Target, a type II toxin-antitoxin system HicA family toxin from Gelria sp. Kuro-4: MPPRFRDLKRYLETHGWVLVRNTDHFYYQKVLADGTVLRTRVSHALHKEIPPGQWQAILKYQLKVTEAEFWHGPAVD

Starting minibinder, 80 residues: QAKKENTLKGRINALIKRLDSFQDLVLSLAAAGADDRIVESLNSQYQQGARVLLRLERARRALRAAGLDDDADDDDDEDQ

Predicted complex (target, then binder):
């Protein structure tokens, strides 16, 4: 079952992502040790479920973690 | 008076807006069921732009530390 946008936002804030803009969406960025820049965005409609296709794309292309790591990975900092 | 809108700060803000729009397009295509190879290729292009942005942000930070960037402490980065 895909998370809500609130779950994604909490994940980002507990896993080293930095809020870089809050306009039409919340925009987060994470810079990896090798210089890779990951960016993702979160809808302001925090209560809505993320559409399943969108969620899979976010995991695969933007967060670059498995769903297990999203739900159960250790928090950073 | 540095040409504020032609400054490195201004160019970085414009790039940020374009990258955000491109990322939204890539995500929308993936959500609509576009071919994974196409989505991966477009996402790779997005990642290249994000690396350019990071380098520009680092360059601006260095110029600020050297006292060469006018108006670097404005809040306009946070308003974008």
């Amino acid at each position: 079952m895909p998370p809500r946008f609130r779950d994604l936002k909490r994940y980002l804030e507990t896993h080293g992502w930095v809020l870089v803009r809050n306009t039409d969406h919340f925009y987060y960025q994470k810079v990896l040790a090798d210089g890779t820049v990951l960016r993702t965005r979160v809808s302001h409609a925090l209560h809505k479920e993320i559409p399943p296709g969108q969620w899979q794309a976010i995991l695969k292309y933007q967060l670059k973690v498995t769903e297990a790591e999203f739900w159960h990975g250790p928090a950073v900092d | 008076q540095a040409k504020k809108e032609n400054t490195l700060k201004g160019r970085i803000n414009a790039l940020i807006k374009r990258l955000d729009s491109f990322q939204d397009l890539v995500l929308s295509l993936a959500a609509a069921g576009a071919d994974d190879r196409i989505v991966e290729s477009l996402n790779s292009q997005y990642q290249q732009g994000a690396r350019v942005l990071l380098r520009l942000e680092r360059a601006r930070r260095a110029l600020r530390a050297a006292g060469l960037d006018d108006d670097a402490d404005d809040d306009d980065d946070e308003d974008q």

The site combined the target's strands, which carry R21, Y27, V37, R39 and R41, with a helix carrying Q54, A57, I58, K60, Y61 and Q62. From the binder's second helix, D20 and D24 formed salt bridges to the arginines, while L27 rested on the target helix. From its third helix, V39, E40 and N43 gathered around target Y61, and Y46 met target R39. Every effect described here rests on a model's scoring of a predicted interface, so structures and outcomes alike were computed, not measured.

The first design, E40D, was expected to be a stronger binder than the start. The glutamate had rested against target Y61, whereas the aspartate hydrogen-bonded to it. Shortening the side chain by one carbon kept the charge and may have placed the carboxylate better for the tyrosine. D40 was carried forward.

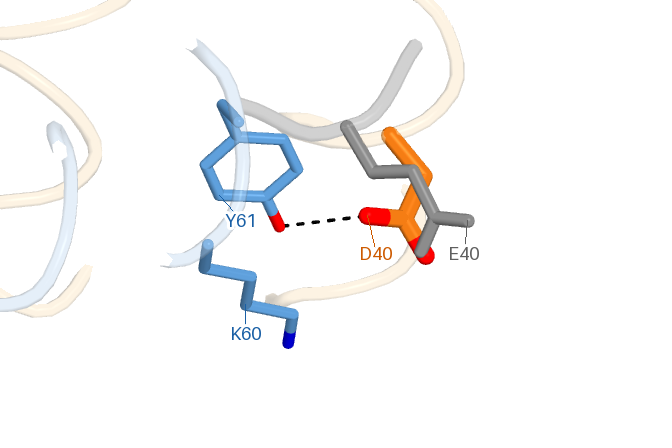
E40D near target K60 and Y61, with the old side chain in gray, the new one in orange and target residues in blue. Throughout, dashed lines are the polar contacts of just the one model drawn; the discussion ignores those that don't recur across predictions.

A30N gave a predicted weaker binder than the best design so far and was dropped. The alanine, on the second helix, had sat against target Y61. A larger, polar side chain may fit poorly there, but the complex could not be modelled with confidence, so the asparagine's contacts were unknown.

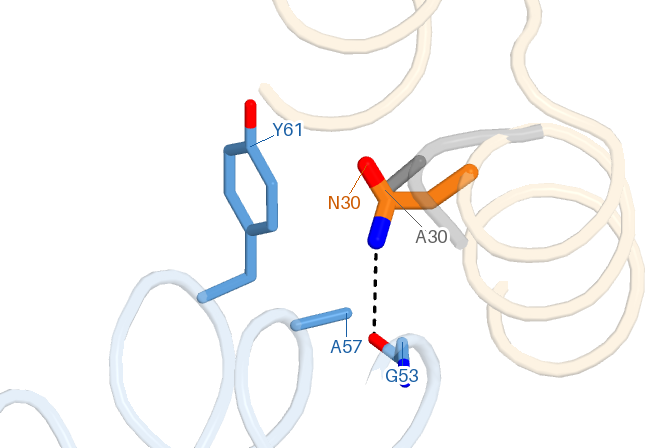
A30N with target G53, A57 and Y61.

With R18I, the design was also expected to bind more weakly, and R18 stayed. Neither residue at this second-helix position made a consistent contact with the target, so the contacts did not explain the result.

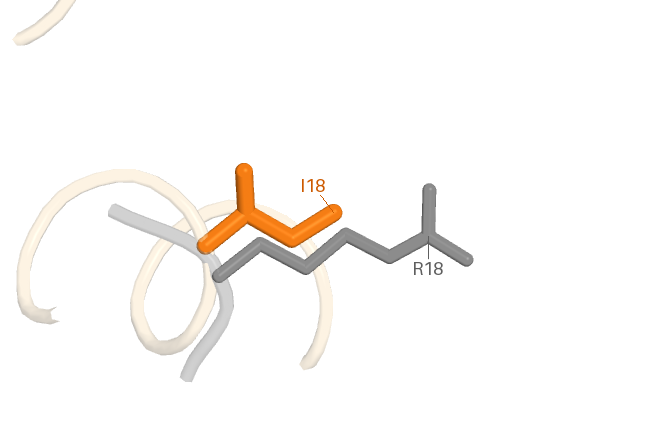
R18I, with no target residue close enough to be drawn.

D24N weakened predicted binding and was set aside. Binder D24 had formed a salt bridge with target R41. The asparagine still lay against that arginine and hydrogen-bonded to it. Since the two side chains are nearly the same size, the lost negative charge was the likely cause.

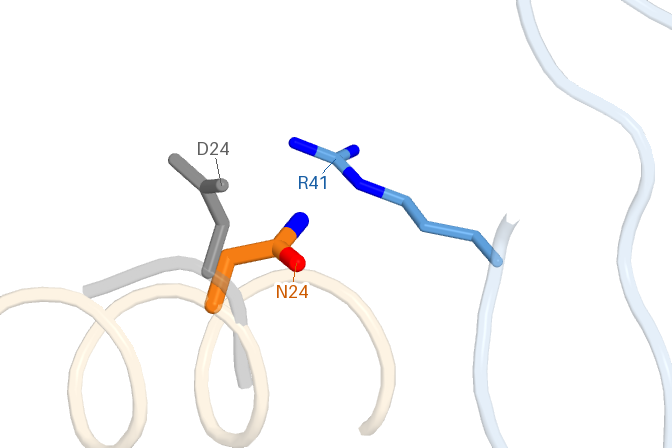
Binder substitution D24N beside target R41.

The L27M design was expected to be a weaker binder, so the leucine remained. From the second helix, L27 had nestled against target Q54, A57 and I58. Methionine kept A57 and I58 but traded Q54 for Q62. Both residues are hydrophobic, but the branched, less flexible leucine may have matched this surface better.

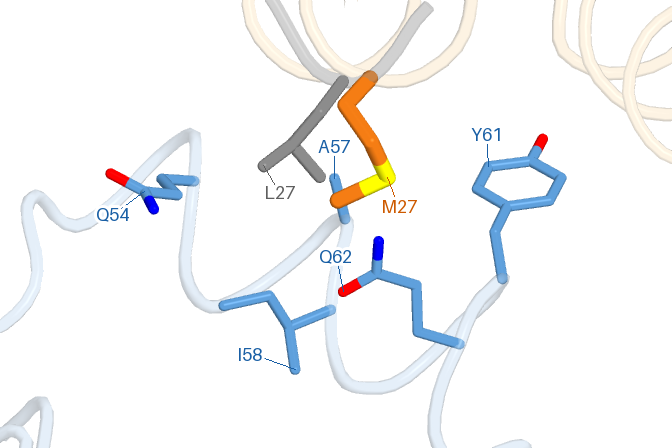
L27M among target Q54, A57, I58, Y61 and Q62.

I16W produced a predicted stronger binder and became part of the best design so far. The isoleucine, on the second helix, had only grazed target R21, while the tryptophan lay against both R21 and Y27. A broad aromatic ring suits an arginine's flat, charged end as well as a neighbouring ring, which plausibly explained the gain. Nearby, binder N13 gained a hydrogen bond to target R21, and binder D20 exchanged its salt bridge to R21 for one to R41.

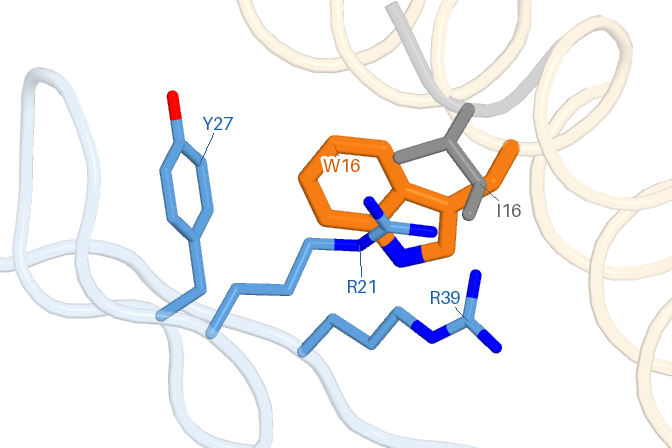
I16W with target R21, Y27 and R39.

Adding Y46W was expected to strengthen binding further, and it was kept. By this stage the tyrosine made only glancing contact with target R39. The larger tryptophan covered R39 and V37, probably burying more of the strand surface. Elsewhere, binder W16 reached target R39, binder L27 reached target Q62, and binder R51 hydrogen-bonded to the backbone of target D34, although binder D40 stopped resting on Y61.

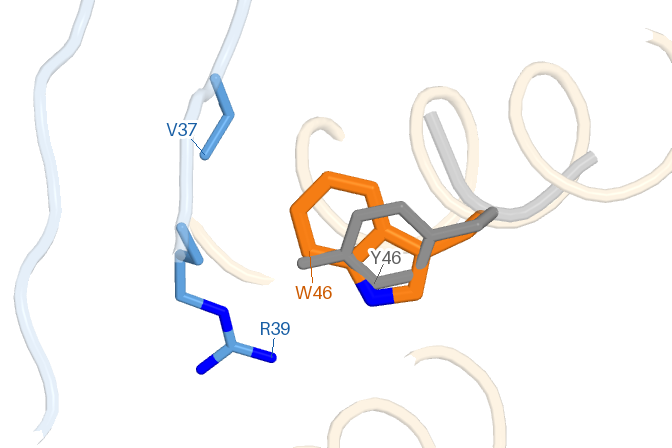
Y46W next to target V37 and R39.

Q23Y was modelled as a stronger binder too, and was carried forward. The glutamine, on the second helix, had touched target R39 and hydrogen-bonded to its backbone. The tyrosine instead lay against target R41 and Q62 and hydrogen-bonded to Q62, spanning strand and helix.

The binder also shifted on the target. Its D20 gained a hydrogen bond to target H25 but came near the like-charged target D24, and its A31 met target G53. Binder W16, D20 and D24 lost their packing against target R39, Y27 and R41, respectively. The benefit may therefore have come from the new placement as much as from the ring itself.

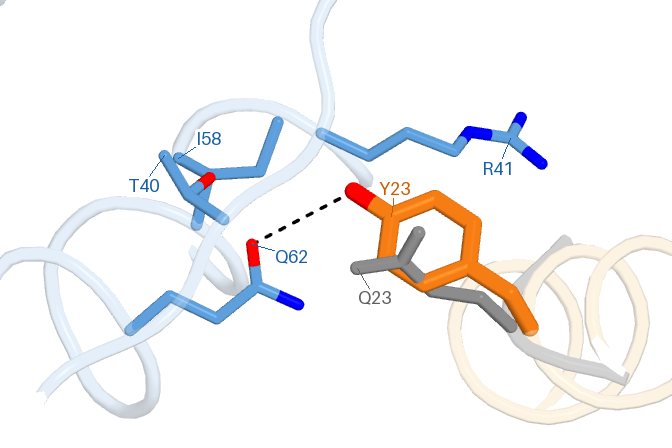
Q23Y with target T40, R41, I58 and Q62, the old binder laid onto the new pose.

W46F led to an expected weaker binder and was not kept. In the shifted arrangement, the tryptophan had stretched across target R39, T40 and R41, but phenylalanine reached only R39. Binder D20 also lost its hydrogen bond to target H25. A single ring was apparently too small to cover this stretch of strand.

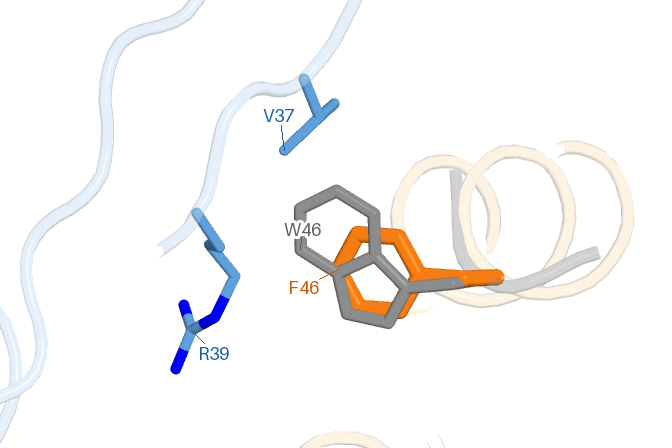
W46F with target V37 and R39, the old binder laid onto the new pose.

The Q47R design was expected to be a stronger binder and became the best design so far. On the third helix, the glutamine had contacted only target R39. The arginine lay along L38 and R39 and made a backbone hydrogen bond with R39, while binder R51 lost its packing there. This closer fit to the strand seemingly outweighed placing a positive charge near target K64.

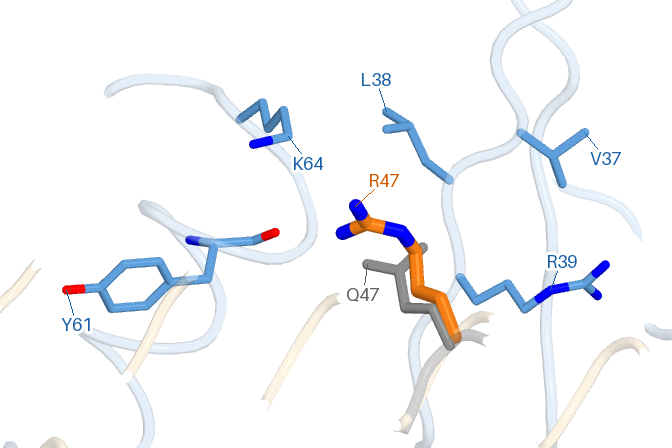
Q47R among target V37, L38, R39, Y61 and K64.

R51E, a turn farther along that helix, left predicted binding about the same and was not adopted. The arginine had only brushed target R39. The glutamate formed a salt bridge to it, and another appeared between binder D40 and target K64. Such pairs may gain little when the charges must give up contact with water to form them.

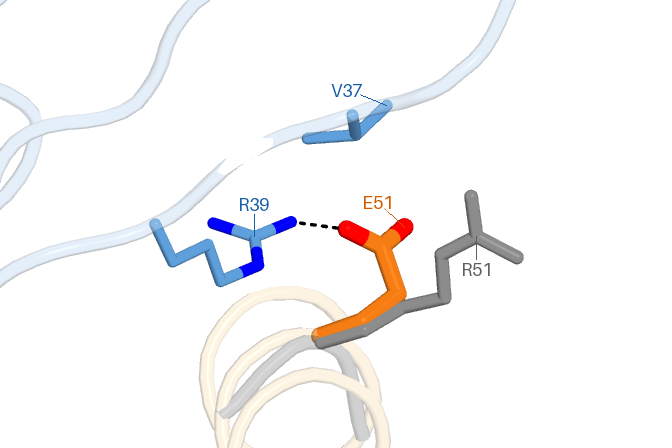
R51E near target V37 and R39.

A31S was expected to bind about as well as the best design so far, so A31 stayed on the second helix. Serine preserved the alanine's contact with target G53 and added a hydrogen bond to the backbone of target Q54. Binder D40 again paired with target K64, but these additions brought no clear benefit.

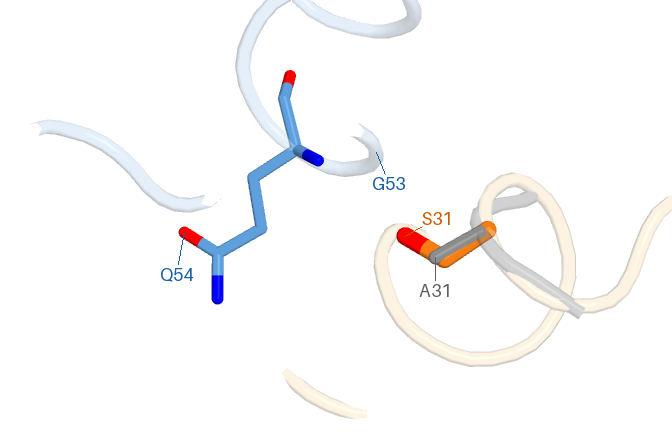
A31S beside target G53 and Q54.

R51Y made no appreciable difference to expected binding and was left out. Like the arginine, the tyrosine only skimmed target R39. With positive, negative and aromatic side chains faring alike, position 51 appeared to contribute little.

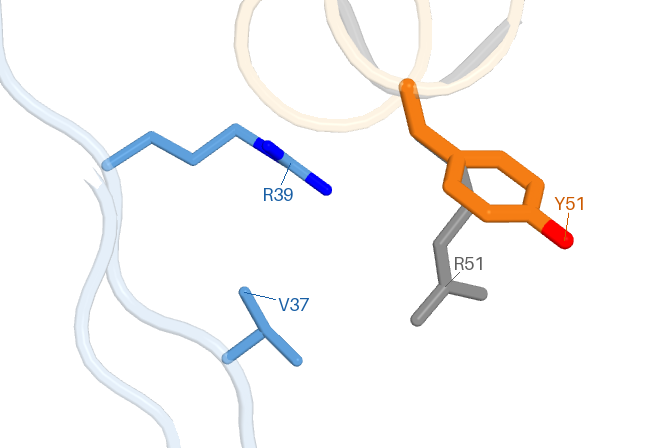
R51Y near target V37 and R39.

W46S was expected to be a far weaker binder and was discarded. Where the tryptophan had covered target R39, T40 and R41, serine made no lasting contact. Binder D20 also lost its packing on target H25, and binder N43 its hydrogen bond to target Q62. New contacts from binder L27, A30 and D40 to target A57, Y61 and K64, respectively, did not compensate. Together with the tyrosine and phenylalanine results, this suggested that position 46 needed a large surface.

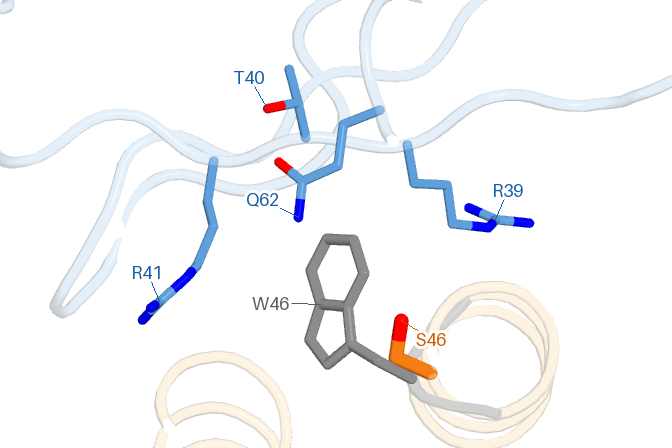
W46S with target R39, T40, R41 and Q62.

Predicted binding fell with D24W, which was rejected. The binder's aspartate had formed a salt bridge with target R41, and the tryptophan found no stable partner in its place. Binder L54 and E57 gained contact with target R21, but that apparently did not make up for the missing charge pair.

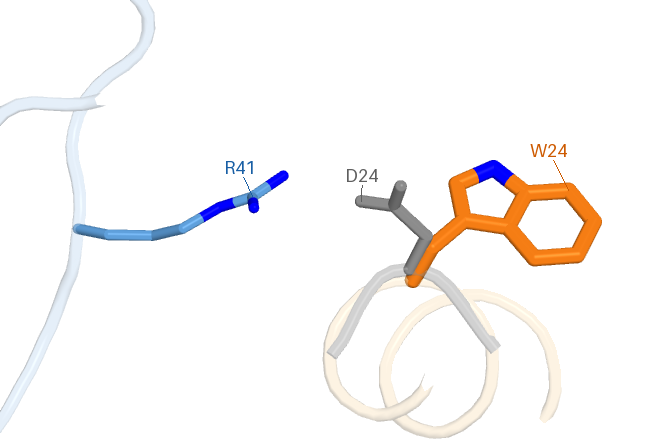
Binder substitution D24W beside target R41.

D24Y likewise gave an expected weaker binder, and the aspartate was retained. The tyrosine gave up the salt bridge to target R41 and scarcely reached target Q54, though binder W46 picked up target Y27, and binder L54 and E57 again met R21. An amide and two aromatics had each fallen short at position 24, pointing to charge as the useful property.

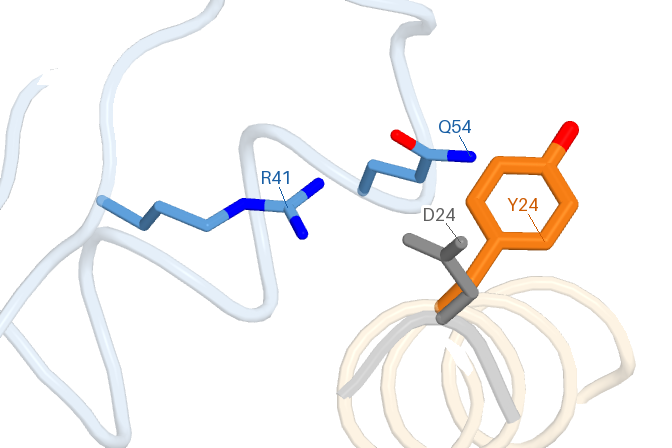
Binder substitution D24Y with target R41 and Q54.

The best design overall, I16W/Q23Y/E40D/Y46W/Q47R, had a confidently modelled interface and was expected to be a far stronger binder than the start.

Its sequence: QAKKENTLKGRINALWKRLDSFYDLVLSLAAAGADDRIVDSLNSQWRQGARVLLRLERARRALRAAGLDDDADDDDDEDQ

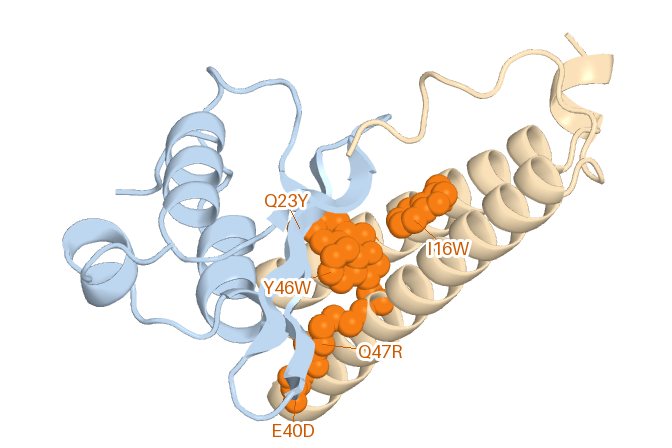
The whole final complex, with the target in pale blue, the binder in pale orange and side chains that differ from the start as orange spheres.

Against this target, the predictions favored large aromatic side chains laid over the strand arginines: binder W16 on target R21 and Y27, W46 along R39 to R41, and Y23 between R41 and Q62. They also favored an acid at binder position 24 to pair with target R41, and arginine at 47 along target L38 and R39. Facing the target helix, they preferred leucine over methionine at binder position 27, alanine over asparagine at 30, and aspartate over glutamate at 40, where it joined D36, V39 and N43 around target Y61.

The changes to avoid, by the same predictions, were shrinking binder W46 above all, removing the charge of binder D24 and, for unclear reasons, replacing R18 with isoleucine. Extra polar contacts from binder positions 31 and 51 offered no expected gain.